The target was a bacterial molybdopterin synthase sulfur carrier subunit, a small protein that delivers sulfur during molybdenum cofactor synthesis. The site combined a largely hydrophobic strand surface, an early loop and the C-terminal tail, with charged residues around the rim.

Target sequence: MAVTVKFLSAFQDLTQSKKLFFVEKERLGQIIDELEIQIPGLKGRLINSDGKIHPAYQVIHIKGDIQELCKTLDCPIGDGEEIVIIPLISGG

The binder was a nanobody, numbered here sequentially rather than by an antibody scheme.

Starting sequence: QVQLQESGGGLVQAGGSLRLSCAASGNIDNVEYDGWYRQAPGKERELVAGIIEGVRTIYADSVKGRFTISRDNAKNTVYLQMNSLKPEDTAVYYCAVLQLLDEPRGEFYTYWGQGTQVTVSS

Here is the predicted structure of the unmutated complex.
Amino acid sequence: MAVTVKFLSAFQDLTQSKKLFFVEKERLGQIIDELEIQIPGLKGRLINSDGKIHPAYQVIHIKGDIQELCKTLDCPIGDGEEIVIIPLISGG
Amino acid sequence: QVQLQESGGGLVQAGGSLRLSCAASGNIDNVEYDGWYRQAPGKERELVAGIIEGVRTIYADSVKGRFTISRDNAKNTVYLQMNSLKPEDTAVYYCAVLQLLDEPRGEFYTYWGQGTQVTVSS
């Protein structure tokens, strides 16, 4: 089973109208690496030069009724769980 | 030019309640996200609560069961009801609203308020 990754419409320039992606990986960094294959340029937008999540973005890990902020690429994401990526600085 | 203004902060004793408001000066269409954030001295800004696409509410673990986020679309206002306040909740609270401007191009604008101080004394 897979992790669901939801992008808001603010990412539509990269995701080409798709808002949901499914990835069979266990850690946020692995999920982003897999998504980069499908969405060239995604990793360069989300990860800054020191290898951390760019502060312009927020990754929300949703597991049932529990919501947590993913602060690092080592964040474990379980089977059937969801992450939502939210931009916090104006862009396009 | 739409602006966001927070209000409702102040000094309150532990166990007390406050309701923060974040009012937009005009109509903001196509809101994809509303959020409340806070920043204590010497710490990074952290998520407190959010509304994703107008329907899904999310909360930081430290505030679950105590804080409630809501939006009144008719008033263009986002609220944060804060109950059972603790000294650890002391911070400047900021609201954010994400407006989608051009969906095909992925263009958006994120409005931020100037912040309102919440101080919880023991």
């Amino acid at each position: 089973m897979a992790v669901t990754v939801k992008f808001l419409s603010a990412f539509q320039d990269l995701t080409q109208s798709k808002k949901l992606f499914f990835v069979e990986k266990e850690r946020l960094g692995q999920i982003i690496d897999e998504l980069e294959i499908q969405i060239p340029g995604l990793k360069g937008r989300l990860i800054n030069s020191d290898g951390k999540i760019h502060p312009a973005y927020q990754v929300i890990h949703i597991k049932g009724d529990i919501q947590e902020l993913c602060k690092t690429l080592d964040c474990p994401i379980g089977d059937g769980e969801e992450i939502v990526i939210i931009p916090l600085i104006s862009g396009g | 030019q739409v602006q966001l203004q927070e209000s409702g902060g102040g000094l309150v004793q532990a166990g007390g309640s406050l309701r923060l408001s974040c009012a937009a000066s005009g109509n903001i269409d196509n809101v994809e996200y509303d959020g409340w954030y806070r920043q204590a001295p010497g710490k990074e800004r952290e998520l407190v609560a959010g509304i994703i696409e107008g329907v899904r509410t999310i909360y930081a673990d430290s505030v679950k069961g105590r804080f409630t986020i809501s939006r009144d679309n008719a008033k263009n206002t986002v609220y944060l009801q804060m109950n059972s306040l603790k000294p650890e909740d002391t911070a400047v609270y900021y609201c954010a609203v994400l407006q989608l401007l051009d969906e095909p191009r992925g263009e958006f604008y994120t409005y931020w308020g100037q912040g309102t101080q919440v101080t919880v004394s023991s």

All structures were computed, so every effect on binding is a prediction and not a measurement. Each round swapped binder residues in the baseline, the best design up to that point.

Round 1 swapped Pro104 to Arg in CDR3, where the proline grazed target Gln12 and Asp13. The predicted effect on binding was neutral, and the baseline stayed. Arginine only brushed target Asp13, forming no salt bridge that could have rewarded its charge.

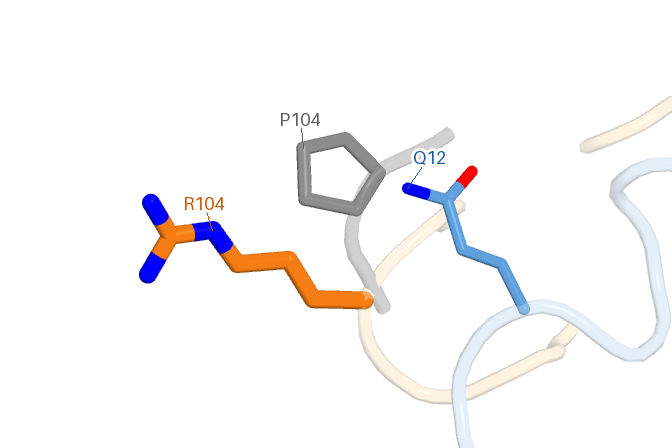
Pro104 to Arg near target Gln12, with the old side chain in gray, the new one in orange and the target's residues in blue. These views use one predicted model apiece and draw its polar contacts as dashes; only those that persist from model to model count as bonds in the text.

Round 2 swapped the same lightly touching Pro104 to Gly. This probably made no difference to binding and was not kept. Glycine just reached target Gln12. With both a long side chain and none tolerated, the position seemed peripheral.

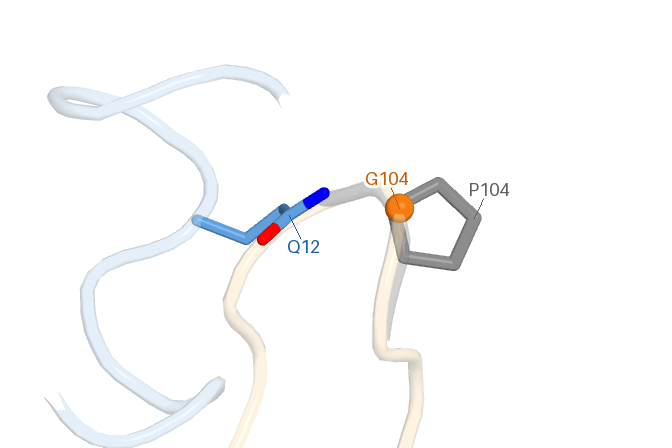
Pro104 to Gly, with target Gln12.

Round 3 swapped Glu53 to Thr in CDR2 and Leu98 to Ile in CDR3. Glu53 had formed salt bridges with target Lys6 and Lys19 and packed against Leu8, while Leu98 lay on target Pro87. Affinity was estimated to be lower than the baseline's. Isoleucine still met Pro87, but threonine held no steady contact. The lost charge pairing was the likelier cause, though neither swap was tried alone.

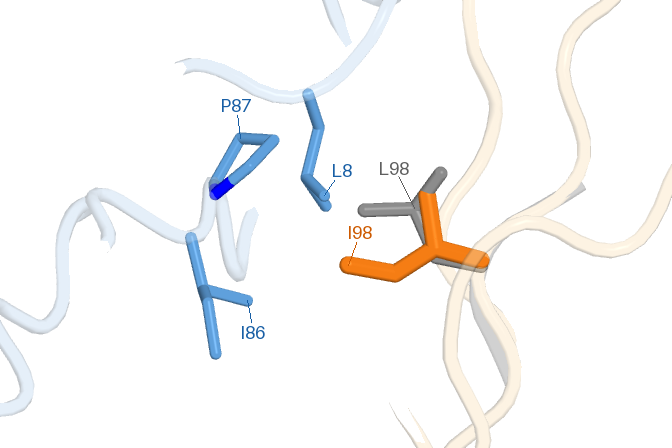
Leu98 to Ile, with target Leu8, Ile86 and Pro87.

Round 4 swapped Tyr59 to Ser in CDR2, where the tyrosine had only skimmed target Gln67. The modelled effect on binding was neutral, leaving the baseline unchanged. Serine gained a backbone hydrogen bond to Gln67, a kind of bond that needs no particular side chain, and the ring appeared dispensable.

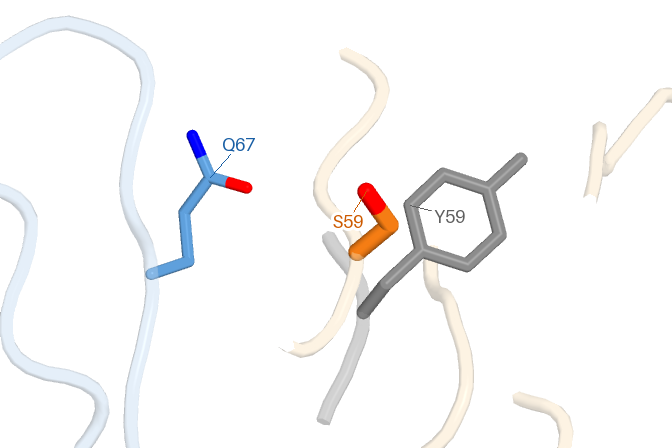
Tyr59 to Ser, with target Gln67.

Round 5 swapped Leu100 to Gln in CDR3, where the leucine rested against target Ser9. Binding was probably unaffected, and the swap was dropped. Glutamine kept that contact, although binder Glu103 lost its hold on Ser9. This spot evidently tolerated a polar side chain.

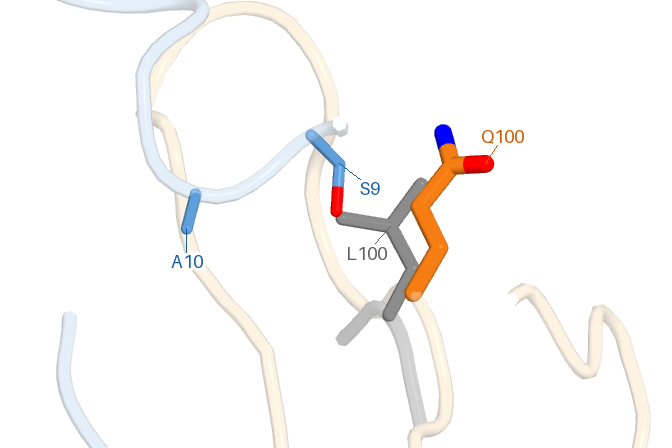
Leu100 to Gln, with target Ser9 and Ala10.

Round 6 swapped Phe108 to Tyr in CDR3. The phenylalanine had packed against target Ala10, Pro87, Ile89, Ser90 and Gly91, with a backbone hydrogen bond to Gly91. Estimated affinity was higher, and the variant became the baseline. Tyrosine kept most of the packing and traded the Gly91 bond for one to the backbone of target Ile89. In the framework, binder Glu44 paired with target Lys71, and binder Leu47 met target Ile60 and Gln67. A ring with a hydroxyl plausibly suited the tail's exposed backbone, though the distant contacts may also have helped.

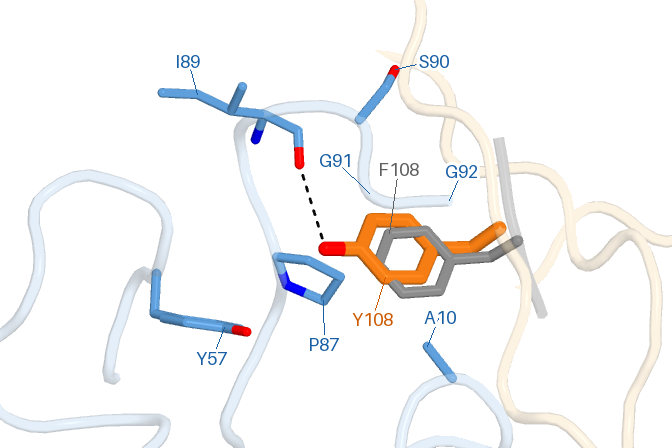
Phe108 to Tyr, with target Ala10, Tyr57, Pro87 and Ile89 to Gly92.

Round 7 swapped Tyr33 to His in CDR1 and Gly106 to Leu in CDR3. Tyr33 had lain against target Ile86, and Gly106 had hovered by target Ser9, Ala10, Gln12 and Asp13. The predicted effect on binding was strongly negative, and no reliable complex emerged. Histidine may have covered Ile86 poorly, or leucine may have crowded the target, but the two could not be separated.

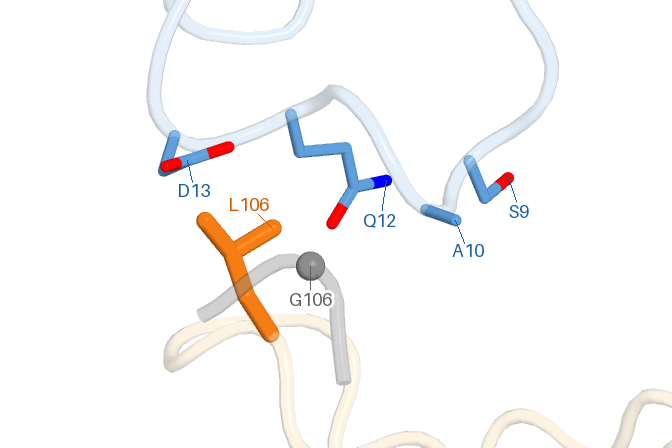
Gly106 to Leu, with target Ser9, Ala10, Gln12 and Asp13.

Round 8 swapped Gly106 to Asp and Tyr108 to Asp. The glycine had sat close to target Asp13, and the ring had spanned target Ala10, Pro87, Ser90 and Gly91. The pair probably impaired binding severely. Asp106 made no lasting contact, and Asp108 merely brushed target Gly91 and Gly92. Lost ring packing and repulsion from Asp13 were both plausible causes.

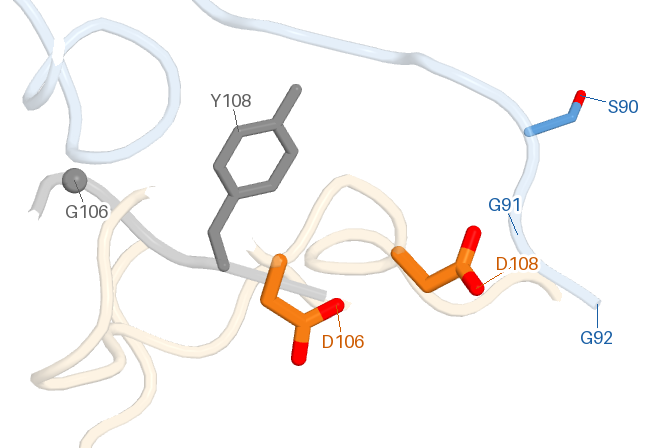
Tyr108 to Asp and Gly106 to Asp, with target Ser90, Gly91 and Gly92 and the old binder laid onto the new pose.

Round 9 swapped Glu32 to Asp and Tyr33 to Arg in CDR1. Glu32 had packed against target Leu8 and Ser9 and hydrogen bonded to Ser9's side chain and backbone, while Tyr33 covered target Ile86. Affinity was estimated to be far below the baseline's, with no dependable binding geometry. The shorter acid may have fallen short of Ser9, and arginine would have put a charge on a hydrophobic surface. Either could have been responsible.

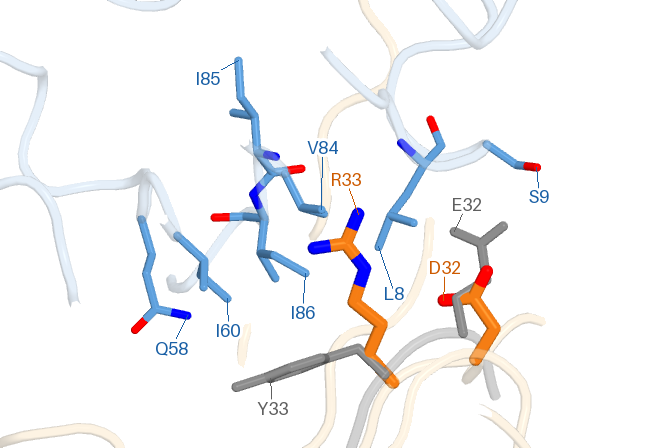
Tyr33 to Arg and Glu32 to Asp laid onto the earlier design's pose, with target Leu8, Ser9, Gln58, Ile60 and Val84 to Ile86.

Round 10 swapped Tyr33 to Gln alone, replacing the ring on target Ile86. The computed effect on binding was strongly negative, and the binder could not be placed with confidence. A flexible amide was presumably a poor substitute for a flat, largely nonpolar ring. Losing this tyrosine could thus have accounted for rounds 7 and 9 by itself.

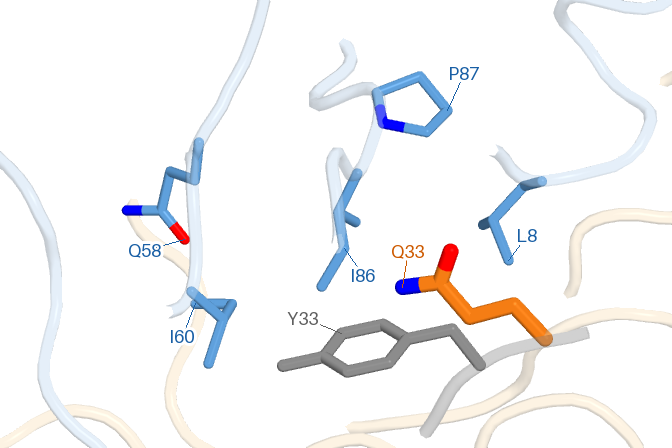
Tyr33 to Gln, with target Leu8, Gln58, Ile60, Ile86 and Pro87.

Round 11 swapped Tyr33 to Ser, keeping a hydroxyl at the position facing target Ile86. This probably weakened binding greatly, and again no credible complex formed. A hydroxyl without the ring's bulk and reach was apparently not enough.

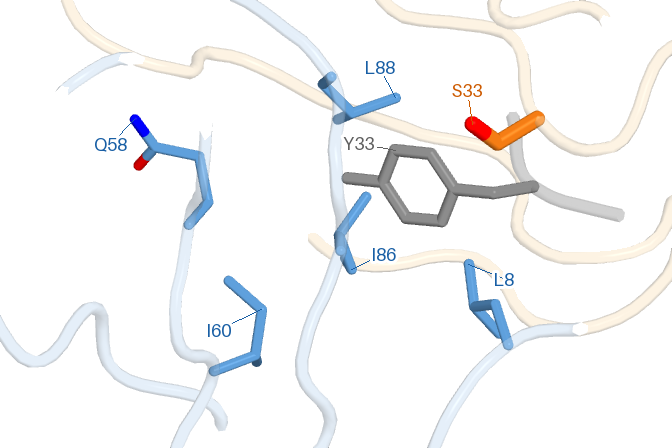
Tyr33 to Ser, with target Leu8, Gln58, Ile60, Ile86 and Leu88.

Round 12 swapped Tyr109 to Lys in CDR3, where the tyrosine leaned on target Ser90. Estimated affinity was lower than the baseline's. Lysine hardly reached Ser90, and binder Leu47 and Arg56 lost hydrogen bonds to target Gln67 and Gly64. The ring may have given the tail a firmer surface than a flexible, charged chain could.

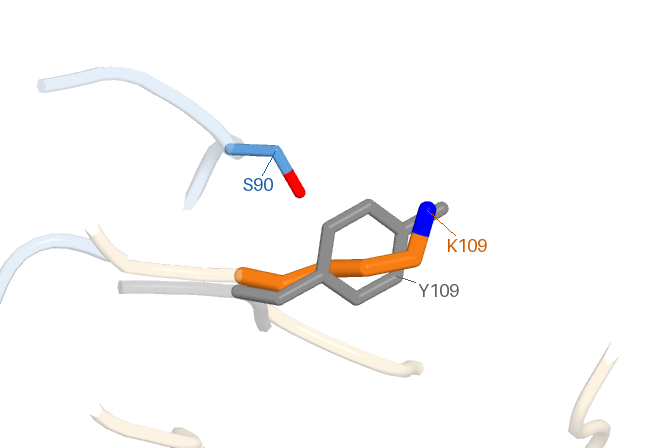
Tyr109 to Lys, with target Ser90.

Round 13 swapped Ile58 to Phe in CDR2 and Tyr108 to Lys. Ile58 had packed against target Ile60, Ile62 and Gln67, and Tyr108 against target Ala10 and the tail. The predicted effect on binding was strongly negative. The binder shifted, with Phe58 leaving Ile62 for target Ile86, and Lys108 keeping only target Ala10 and Pro87. As in round 8, losing the ring cost contact with the tail, but the bulkier Phe58 may have shared the blame.

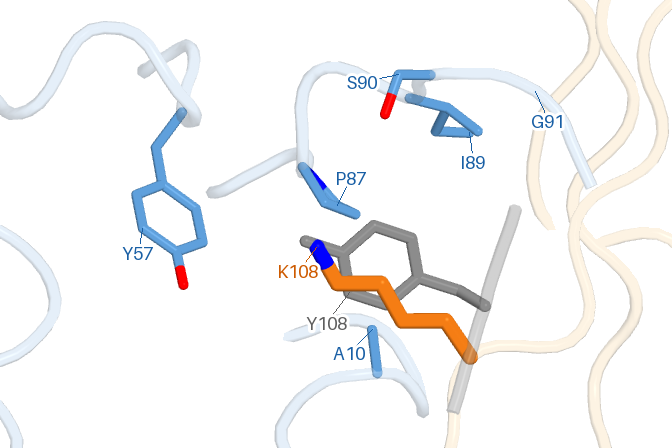
Tyr108 to Lys, with target Ala10, Tyr57, Pro87 and Ile89 to Gly91.

Round 14 swapped Tyr109 to Arg, again replacing the ring beside target Ser90. This probably impaired binding. Arginine found no steady partner, and the same two distant hydrogen bonds disappeared as with lysine. Both results suggested that this position favored ring packing over positive charge.

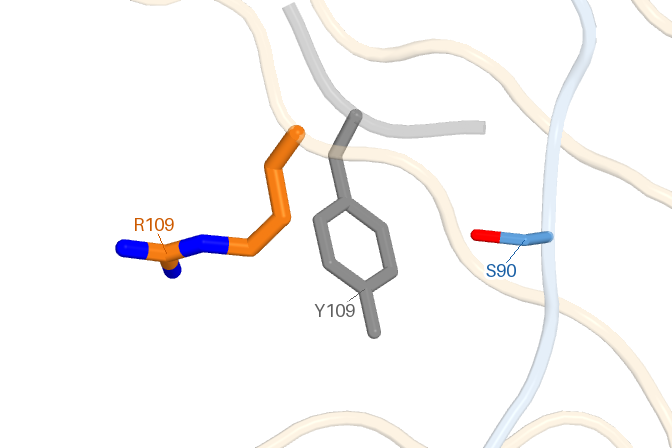
Tyr109 to Arg, with target Ser90.

Round 15 swapped Thr110 to Trp in CDR3. The threonine had packed against target Leu88, hydrogen bonded to the backbone of Pro87, and bonded through its own backbone to Ser90. Affinity was estimated to fall below the baseline's. Tryptophan kept the Leu88 and Ser90 contacts and reached target Ile86 and Ile89, but lost the Pro87 bond. Binder Ile52, Glu53 and Glu103 also lost contacts, so its bulk may have disturbed the wider fit.

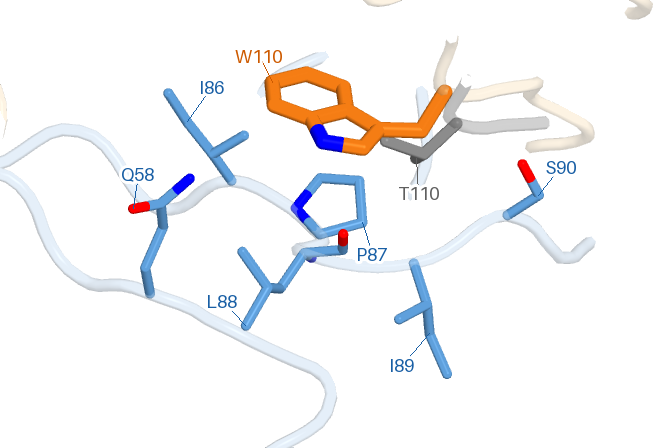
Thr110 to Trp, with target Gln58 and Ile86 to Ser90.

Round 16 swapped Leu100 to Ile, at the position resting on target Ser9. The predicted effect on binding was positive, and this became the baseline. Isoleucine touched both Ser9 and target Ala10, and binder Glu32 regained a salt bridge with target Lys19 that had lapsed in round 6. Since glutamine had been neutral, the gain likely came from the branched shape more than from hydrophobicity.

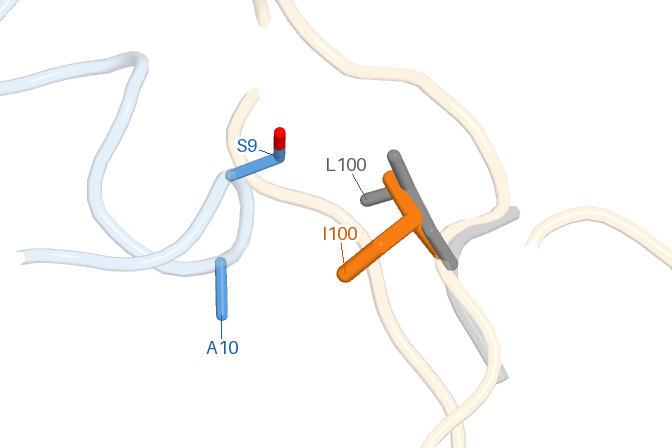
Leu100 to Ile, with target Ser9 and Ala10.

Round 17 swapped Tyr33 to Gly, at a point when the ring touched both target Ile60 and Ile86. Binding probably suffered badly, and the model gave no trustworthy placement. Removing the side chain would have uncovered both isoleucines, consistent with the earlier losses here.

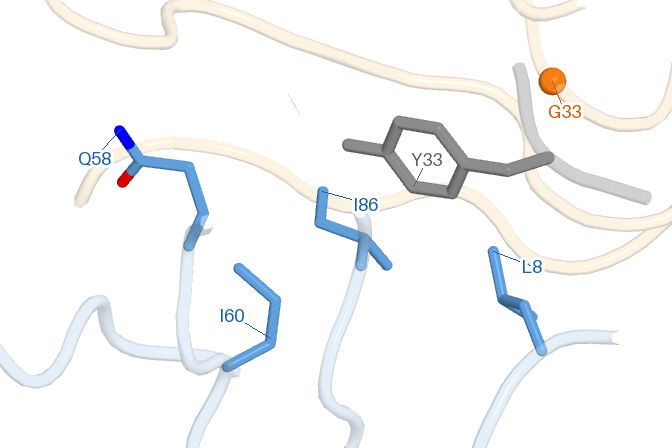
Tyr33 to Gly, with target Leu8, Gln58, Ile60 and Ile86.

Round 18 swapped Leu98 to Arg, where the leucine lay on target Pro87. Estimated affinity was far lower than the baseline's. Arginine still touched Pro87, but the salt bridges from binder Glu32 and Glu44 were lost, while binder Glu103 took up target Lys19. An unpaired charge in nonpolar surroundings was the likely problem.

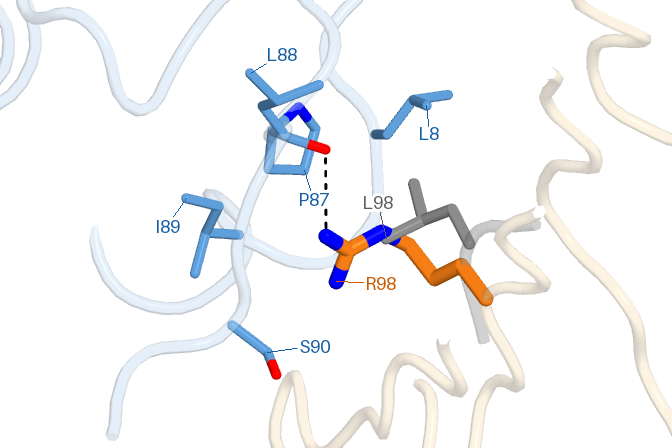
Leu98 to Arg, with target Leu8 and Pro87 to Ser90.

Round 19 swapped Gly106 to Ala and Thr110 to Val. Gly106 had loosely bordered target Ser9, Ala10, Gln12, Asp13 and the tail's tip, while Thr110 contacted target Pro87, Leu88 and Ser90. The predicted effect on binding was positive, and both swaps were kept. Alanine packed against target Ala10 and Asp13. Valine packed against Pro87, Leu88 and Ile89 and retained the backbone bond to Ser90. Binder Tyr108 exchanged its Ile89 bond for a backbone bond with target Gly91, and binder Ile100 let go of Ala10. Small nonpolar additions seemed to tighten the fit, though neither swap could be credited alone.

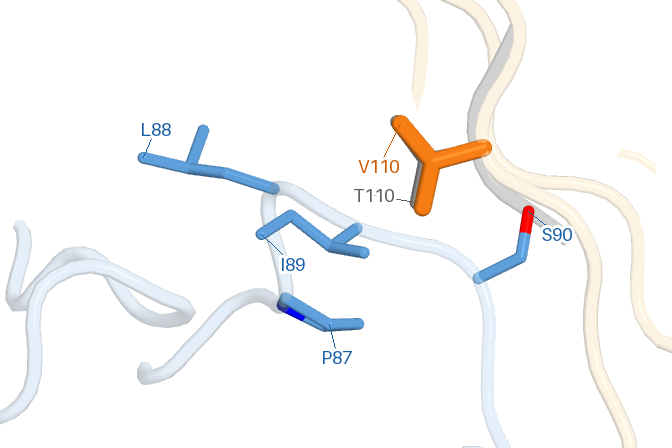
Thr110 to Val, with target Pro87, Leu88, Ile89 and Ser90.

That variant was the best overall, carrying Phe108 to Tyr, Leu100 to Ile, Gly106 to Ala and Thr110 to Val. It was predicted to bind far better than the starting design, with a confidently modelled interface.

Final sequence: QVQLQESGGGLVQAGGSLRLSCAASGNIDNVEYDGWYRQAPGKERELVAGIIEGVRTIYADSVKGRFTISRDNAKNTVYLQMNSLKPEDTAVYYCAVLQILDEPRAEYYVYWGQGTQVTVSS

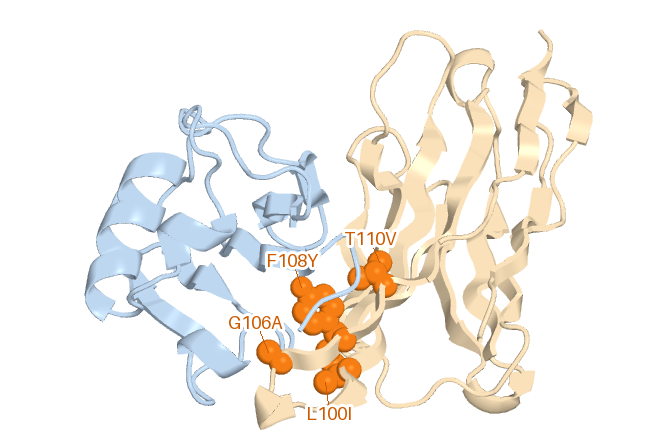
The final complex, with the target in pale blue, the binder in pale orange and the side chains that differ from the start as orange spheres.

For this target, the predictions favored a binder that covered the hydrophobic strand surface and held the tail. Binder Tyr33 on target Ile86 was the clearest requirement. The tail was best served by tyrosines at binder positions 108 and 109, nonpolar Leu98 on target Pro87, and a compact residue such as valine at binder position 110. Near target Ser9 and Ala10, the models preferred binder Ile100 and, in combination with Val110, Ala106. Binder Glu32 and Glu53 complemented target Lys19 and Lys6, although neither was tested alone, while binder positions 59 and 104 tolerated the swaps tried. The predictions argued against smaller or more polar replacements for Tyr33, positive charge at binder positions 98 and 109, tryptophan at 110 and, less certainly, charge at 108.